Minibinder variants against polyketide cyclase

The target is polyketide cyclase, with this sequence: MLHAFDESATIAGDLDAIWRTVSDVAGWSTWDPHVLESGTDTPFEVGGGGWTISRIVKGRRSYFKLVEVDPGRGYTTESPMPLGKMLIINKYEQAGPGLVKLSRRVEVHGGFAPVYGFFWAKAFQADTRATFEELGREIKLRATRAETSR

The binder starts as: SFLSEEEKRRAVAILRMSPEEFAAEARRIIESQGIVSPEQAERLVAEDRRFFEENRESMKAILRRHGIPVD

Computed backbone of the complex, before any changes:
């Protein structure tokens, strides 16, 4: 059984700035409105991982493993779900001078997929649109901090 | 929102699982994935059971409002 959705947006930024921000797992909770808490003890590479607490399921720590990492271009996480798993597939590509296309596909596999699709998928899909907007804002903020710190 | 009739039946079947049945199936799947340590797996199964127990009746109520019969 499978439930899936796709979201995309084009934002101002560059691939290196996006990569530095999205590969900073501990920092996700400071800018991503979907993420209340996040952490990691491993490098951002295949076989590494971390955990999050989402605003949608506040009482549940979701552990993830990095199953695909293409530096500057994208990554995929695999997480346990009740009765199954979730894949979050992230891709970043140049869309023009100073513009990057962000894409996310979320796949829920297993016996829980129909329940997830009915109750939570729309909320996560809406959160993903907000995540893309706030990523654009966070990139600008980090660029300002880097200038001040030099 | 646009679940097939088969998907609706599966959602109802899951919501009818006892907490013990839900936790047992969650444990089997988590253990097969190799993502978390045994200690993390124990915590996650407890969290999944609590999540299911806390949300079951509200999820049933929502299904009833959409005309999907649940007990």
């Amino acid at each position: 059984m499978l439930h899936a959705f796709d979201e995309s947006a084009t934002i101002a930024g560059d691939l290196d700035a996006i990569w530095r921000t999205v590969s900073d797992v501990a920092g996700w909770s400071t800018w991503d409105p979907h993420v209340l808490e996040s952490g990691t003890d491993t490098p951002f590479e295949v076989g590494g991982g971390g955990w999050t607490i989402s605003r949608i399921v506040k009482g549940r720590r979701s552990y993830f493993k990095l199953v695909e990492v293409d530096p500057g271009r994208g990554y995929t996480t695999e997480s346990p779900m009740p009765l199954g798993k979730m894949l979050i597939i992230n891709k970043y590509e140049q869309a023009g001078p100073g513009l990057v296309k962000l894409s996310r596909r979320v796949e829920v596999h297993g016996g829980f997929a129909p329940v997830y699709g009915f109750f939570w998928a729309k909320a996560f899909q809406a959160d993903t649109r907000a995540t893309f907007e706030e990523l654009g804002r966070e990139i600008k903020l980090r660029a300002t901090r880097a200038e001040t710190s030099r | 929102s646009f679940l097939s009739e088969e998907e609706k039946r599966r959602a109802v079947a899951i919501l009818r699982m006892s907490p013990e049945e839900f936790a047992a199936e969650a444990r089997r799947i988590i253990e097969s994935q190799g993502i978390v340590s045994p200690e993390q797996a124990e915590r996650l199964v407890a969290e999944d059971r609590r999540f299911f127990e806390e949300n079951r009746e509200s999820m049933k109520a929502i299904l009833r409002r959409h005309g999907i019969p649940v007990d």

Every structure and binding effect described here is predicted by computation rather than measured.

Introducing Asp48Glu into the binder lowers its predicted affinity for the target. Asp48, in the binder's third helix, forms a salt bridge with target Arg60 and rests against Pro82. Glutamate keeps the charge but is one methylene longer, which may fit this spot poorly, though the variant cannot be placed reliably enough to tell. The starting design remains the running best.

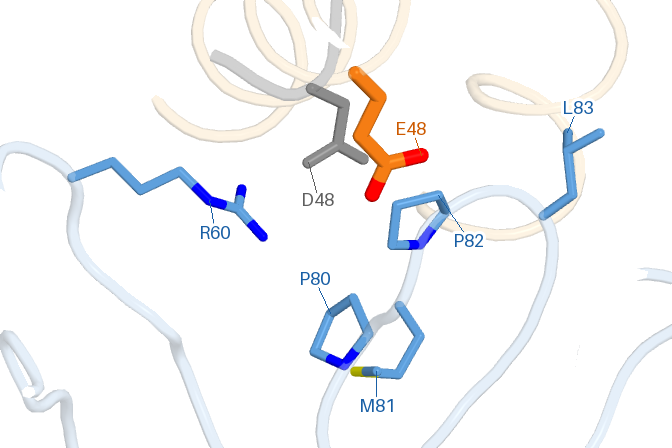
Asp48Glu near target Arg60 and Pro82, with the old side chain gray, the new one orange and target residues blue. Each close-up shows one of several predicted models, with close polar atoms joined by dashes; the text counts only contacts that most of the models share.

As for Glu6Ala + Phe51Trp, the binder ends up binding better in the model. Position 6, in the first helix, has no consistent target contact either way. In the third helix, Phe51 lies against target Val57 and Trp120, while Trp51 lies against Phe112 and Trp120. A broader ring among these aromatics is the likelier source of the gain, although neither mutation is tested alone. Both enter the running best.

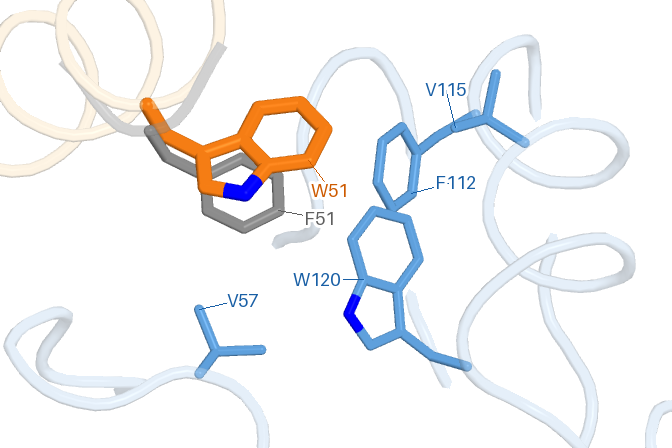
Phe51Trp with target Val57, Phe112 and Trp120.

Judged against the running best, Val36Pro confers greatly diminished predicted binding. Val36 sits in the loop between the binder's second and third helices, touching target Tyr63 and Pro80. The variant has no dependable bound structure. Proline restricts the backbone and removes its amide hydrogen, so it may distort this loop.

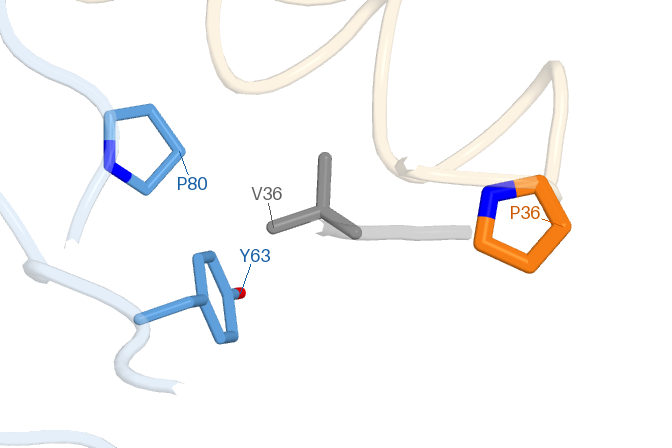
Val36Pro laid onto the earlier design's pose, beside target Tyr63 and Pro80.

The Gln33Ser variant is predicted to bind the target far worse. Gln33, in the binder's second helix, hydrogen-bonds to the backbone of target Gly84. Serine is also polar but probably too short to reach that partner, though the model settles on no convincing complex in which to check.

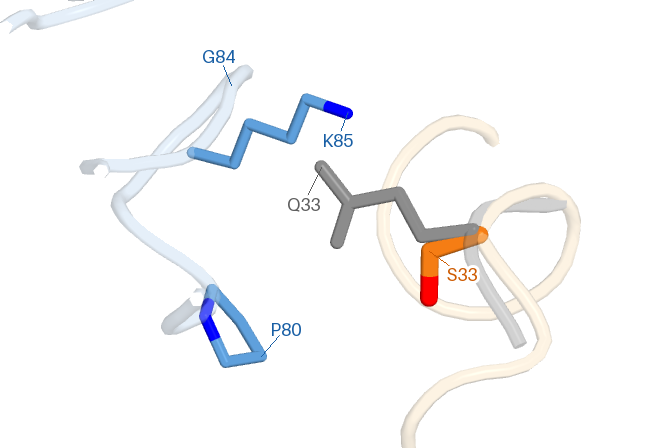
Gln33Ser laid onto the earlier design's pose, near target Pro80, Gly84 and Lys85.

The prediction classes His66Gln as affinity-enhancing. Both side chains meet target Phe118 from the binder's third helix. Elsewhere, binder Arg10 gains contact with target Met1 and a hydrogen bond to the Gly111 backbone, and binder Ile68 replaces Ile62 against Phe118. The benefit may come from this resettling, since the local contact does not explain it. Gln66 is carried forward.

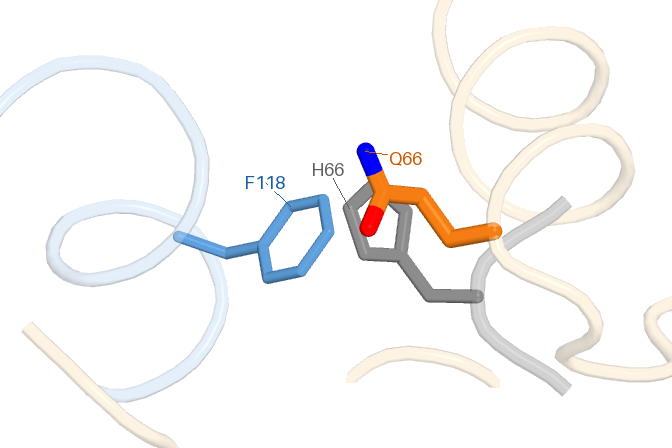
His66Gln beside target Phe118.

Introducing Glu7Ser + Arg43Asn lowers the binder's predicted affinity. In the first helix, Glu7 touches target Met1 and Pro114, and serine keeps only Pro114. In the third, Arg43 leans on target Arg61 and Tyr63 and hydrogen-bonds to the tyrosine, whereas asparagine makes no lasting contact. Binder Arg10 also loses its contacts. Removing the positive charge beside Arg61 apparently does not make up for these losses.

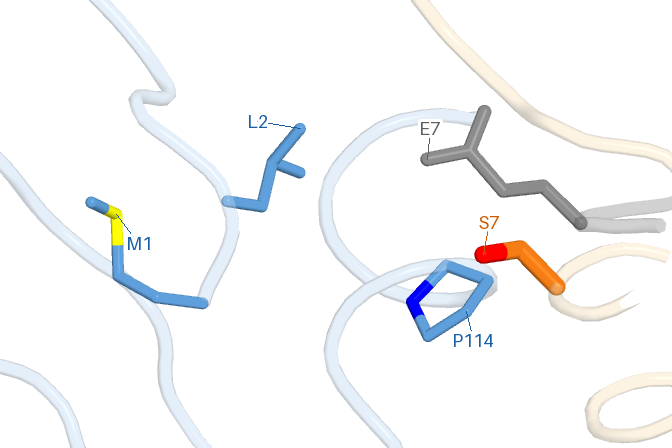
Glu7Ser with target Met1, Leu2 and Pro114.

With Arg10Trp + Ile14Gln, the binder is expected to bind far worse. Both positions are in its first helix. Tryptophan lies against target Gly110 and Gly111, giving up arginine's backbone hydrogen bond and its contacts with Met1 and Pro114. Gln14 keeps target Leu83 but trades Val115 for Gly111. A polar amide on this hydrophobic patch is plausibly costly, though either mutation could be responsible.

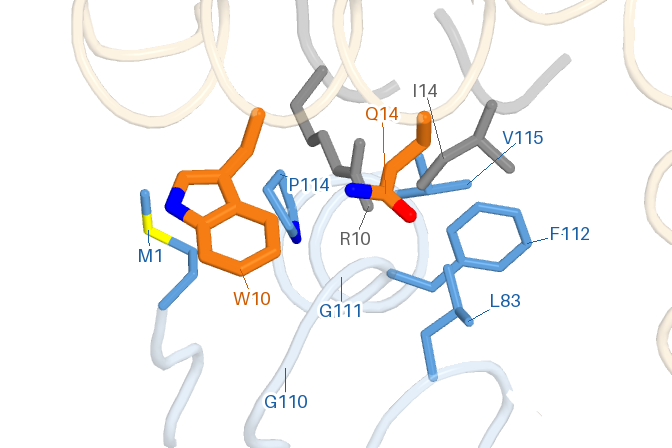
Arg10Trp + Ile14Gln among target Met1, Leu83, Gly110, Gly111, Pro114 and Val115.

Relative to the running best, Ala6Gly + Gln66Phe confers diminished binding in the model. Ala6 only grazes target Met1, and glycine loses even that. Phe66 meets target Phe118 just as glutamine does, finding no new partner, while binder Arg10 loses Met1 and its hydrogen bond to Gly111. Glycine may loosen the first helix, but its effect cannot be separated from that of the ring.

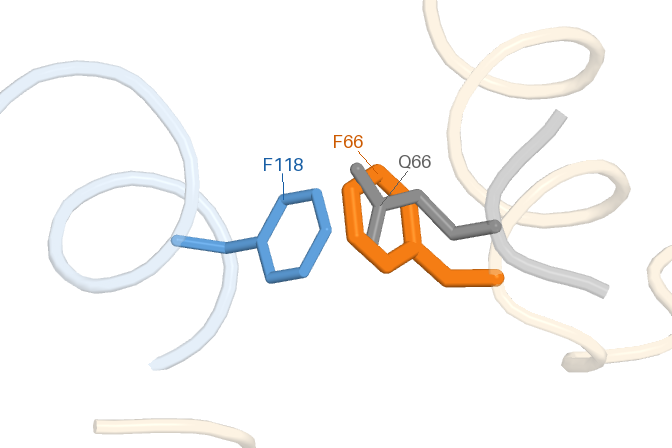
Gln66Phe beside target Phe118.

The Ala6Leu + Asp48Glu variant binds the target far worse, according to the prediction. Leu6 finds no stable partner, and binder Arg10 again loses its hydrogen bond. Glu48 still touches target Pro82 but lacks the salt bridge to Arg60. Together with the earlier result for Asp48Glu alone, this suggests that the length of the acid matters as well as its charge.

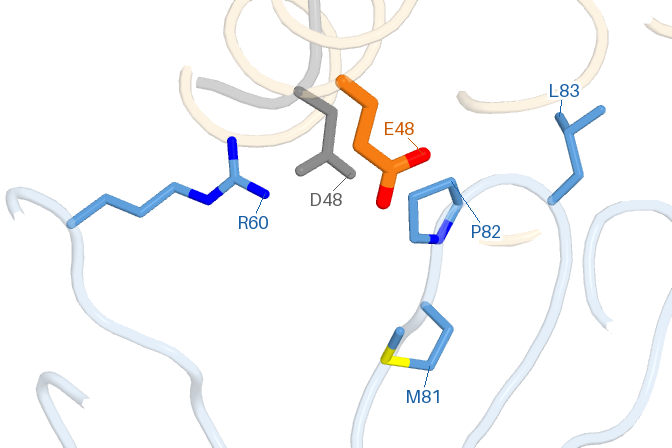
Asp48Glu with target Arg60, Met81, Pro82 and Leu83.

Leu15Phe is computed to be affinity-enhancing. Leu15, in the binder's first helix, makes no regular contact with the target, but phenylalanine reaches Val115. Neighbouring binder Ile14 shifts from Val115 to target Phe112. The longer reach of the ring probably buries more of this hydrophobic surface. Phe15 joins the running best.

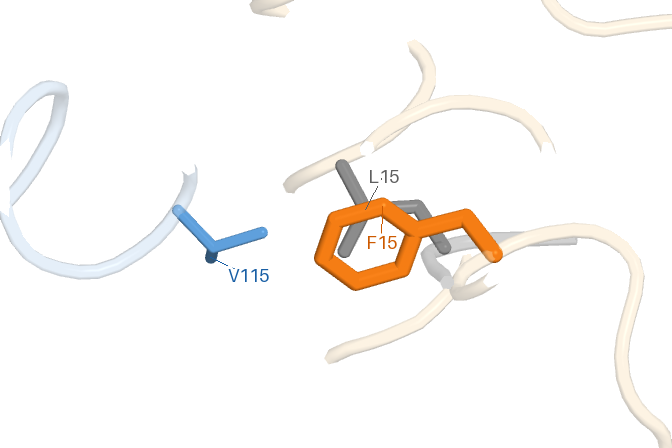
Leu15Phe beside target Val115.

Introducing Met59Tyr + Leu63Phe into the third helix lowers the binder's predicted affinity. The partners at both sites are unchanged: target Phe119 and Trp120 for position 59, and Phe118 and Phe119 for position 63. Meanwhile, binder Glu7 and Arg10 lose target Pro114. Flexible aliphatic side chains may fit this aromatic surface better than the added pair of rigid rings.

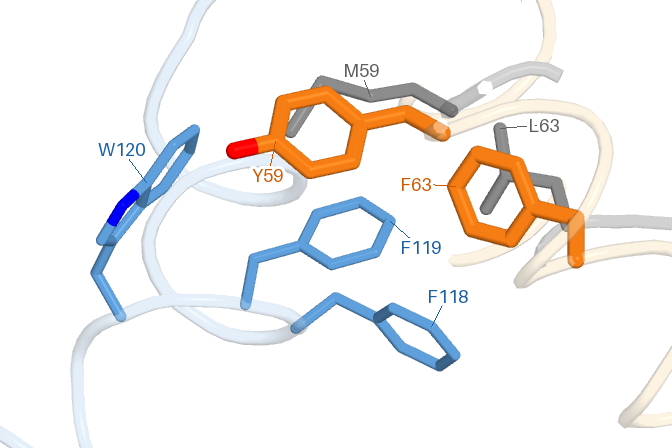
Met59Tyr + Leu63Phe against target Phe118, Phe119 and Trp120.

As for Ile30Phe, the binder ends up with far weaker predicted binding. Ile30, in the second helix, touches target Pro80, and phenylalanine extends to Met81 and Pro82 as well. The added contacts do not explain the loss. The ring may crowd this stretch of the target or disturb the binder's own core.

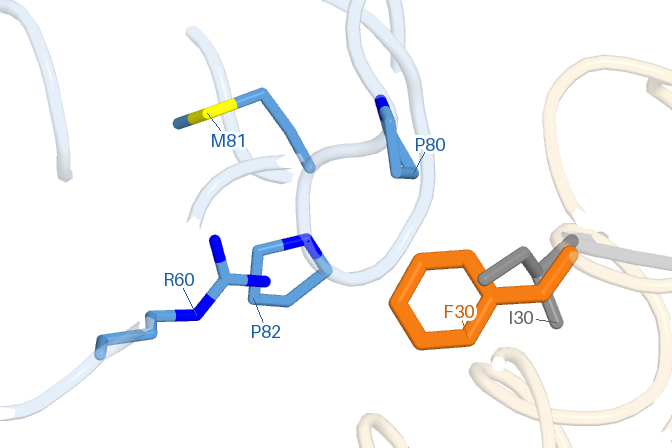
Ile30Phe with target Pro80, Met81 and Pro82.

Judged against the running best, Ala11Met + Ile14Val confers improved predicted binding. In the first helix, Ala11 just brushes target Val115, whereas methionine lies across Pro114, Val115 and Phe118. Val14 keeps isoleucine's contacts with target Leu83 and Phe112 and adds Val115, and binder Phe15 now reaches Phe119. Enlarging one side chain while trimming its neighbour may seat the helix more snugly. The mutations are carried forward as a pair.

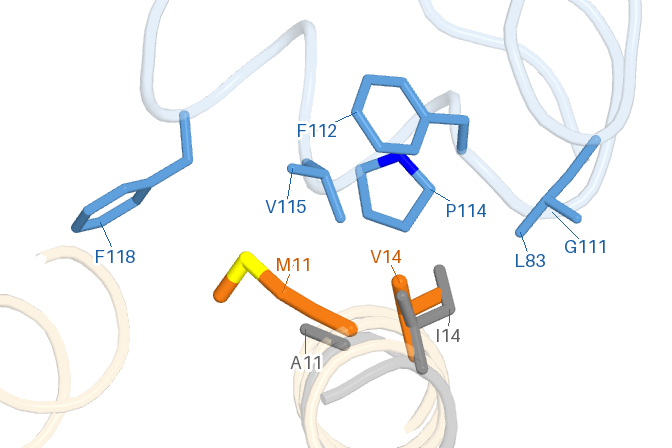
Ala11Met + Ile14Val among target Leu83, Phe112, Pro114, Val115 and Phe118.

The Ile29Tyr + Glu47Asp variant is modelled as binding the target worse. Tyr29, in the second helix, keeps isoleucine's contact with target Leu83 and adds Gly84. Position 47, in the third helix, only skims the target loop around Arg60 and Arg61 with either acid. Binder Ile30 loses target Pro80 and binder Ile35 loses Lys85, so the bulky tyrosine may be displacing its neighbours.

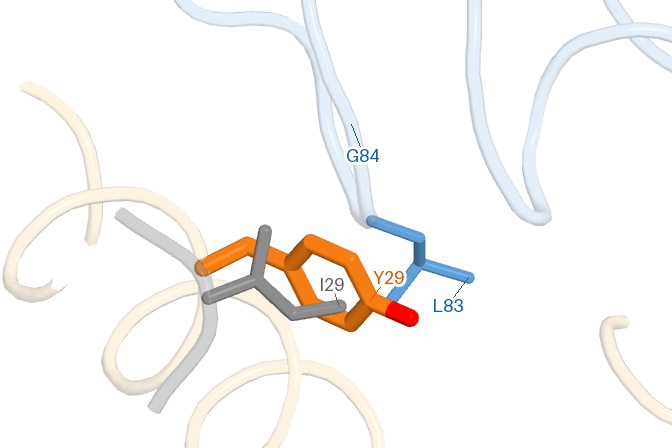
Ile29Tyr beside target Leu83 and Gly84.

Ile62Thr comes out affinity-neutral in the prediction. Threonine keeps isoleucine's contact with target Phe119, although binder Leu3 loses Pro114. This third-helix site seems to tolerate a smaller, more polar branched residue. With no clear gain, the running best keeps Ile62.

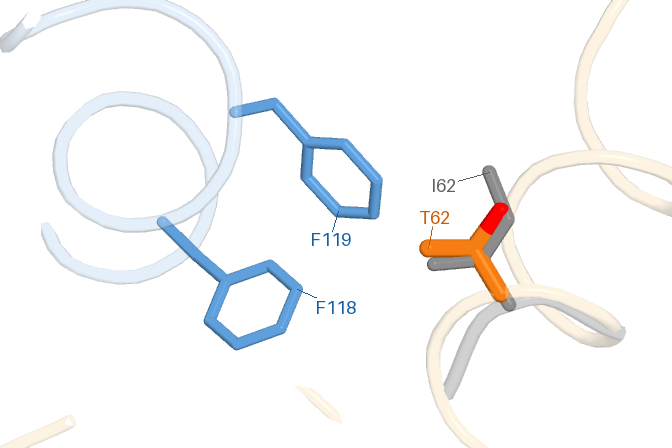
Ile62Thr near target Phe118 and Phe119.

Introducing Met11Tyr + Ile35Asn sharply lowers the binder's predicted affinity. Met11 covers target Pro114, Val115 and Phe118, while Ile35, in the loop after the binder's second helix, lies along the target strands at Glu78, Ser79, Pro80 and Lys85. No trustworthy complex emerges for the variant. Tyrosine may be too bulky at the first site, or asparagine too polar at the second, or both.

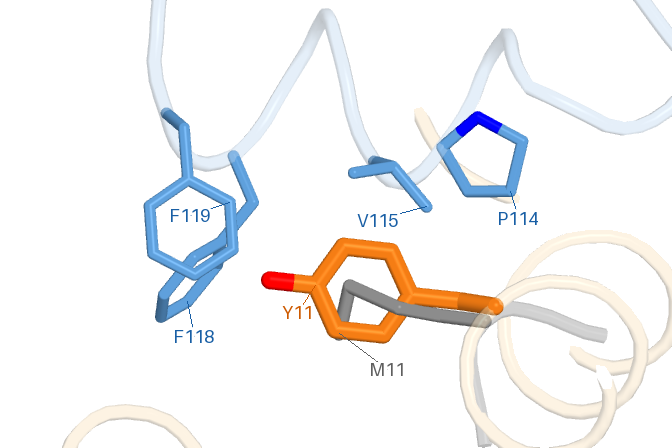
Met11Tyr laid onto the earlier design's pose, near target Pro114, Val115, Phe118 and Phe119.

With Ile29Ala + Glu47Arg, the binder ends up far worse in predicted binding. Alanine gives up target Leu83 and makes only glancing contacts nearby, and binder Phe22 loses Leu83 too. Arg47 gains a hydrogen bond to the backbone of target Gly59 and touches Arg60, but brings positive charge to an already basic loop. Uncovering Leu83, charge repulsion or both could outweigh the new bond.

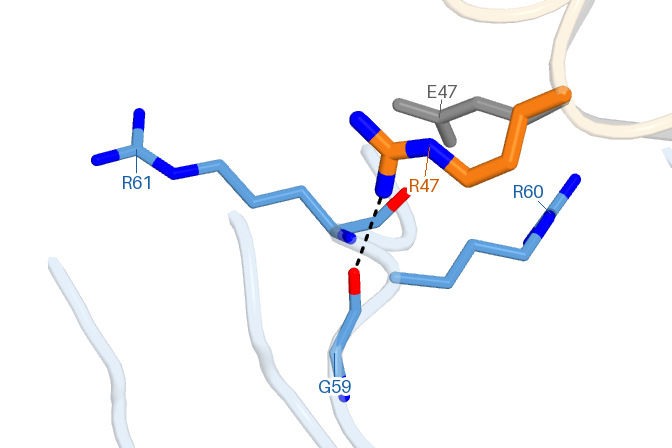
Glu47Arg with target Gly59, Arg60 and Arg61.

Against the running best, Ile30Trp + Leu63Val confers greatly diminished predicted binding. Trp30 still touches target Pro80, and Val63 still touches Phe118 and Phe119. Elsewhere, binder Phe15 loses target Val115, Phe22 loses Phe112 and Ile35 loses Lys85. The earlier Ile30Phe result suggests that a large ring at position 30 is at fault, though valine, shorter than leucine and less suited to a helix, may contribute.

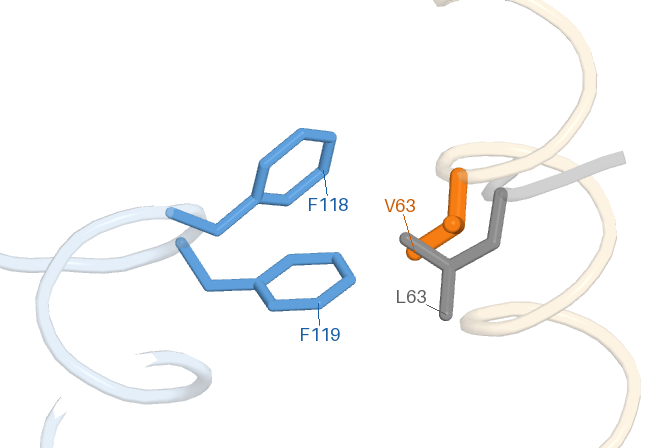
Leu63Val beside target Phe118 and Phe119.

The overall best design carries Glu6Ala + Ala11Met + Ile14Val + Leu15Phe + Phe51Trp + His66Gln. It has a confidently modelled interface and is predicted to bind far better than the starting design.

Its sequence is: SFLSEAEKRRMVAVFRMSPEEFAAEARRIIESQGIVSPEQAERLVAEDRRWFEENRESMKAILRRQGIPVD

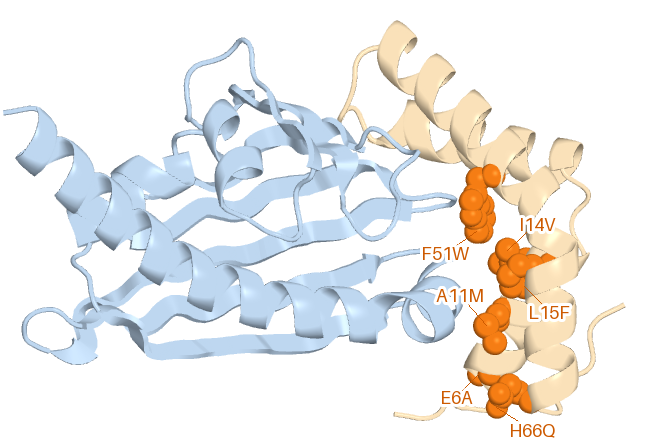
The final complex, with the target pale blue, the binder pale orange and side chains that differ from the start as orange spheres.

The predictions favor a binder that covers the target's hydrophobic helical surface, from Phe112 to Trp120, with well-fitted nonpolar side chains. That means flexible Met11, compact Val14 and aromatic Phe15 in the binder's first helix, and the broad ring of Trp51 with aliphatic Met59 and Leu63 in its third. Nearby, position 66 does better with glutamine than histidine, and position 62 accepts isoleucine or threonine.

Over target Tyr63 and the stretch from Glu78 to Lys85, the predictions favor keeping the binder's branched hydrophobic residues: Ile29, Ile30, Ile35 and Val36. They also favor polar side chains of the proper reach, with Gln33 bonding to the target Gly84 backbone and Asp48 pairing with Arg60. Binder Arg43 bonds to target Tyr63 and is present in every improved design.

The clearest things to avoid, on these predictions, are proline at binder position 36, serine at 33, glutamate at 48 and a large ring at 30. Rings at 10, 29, 59 or 63, polar residues at 14 or 35, and arginine at 47 are also suspect, although each appears only in a paired mutation. Added bulk seems to help where it reaches uncovered hydrophobic surface, and more contact alone does not ensure better predicted binding.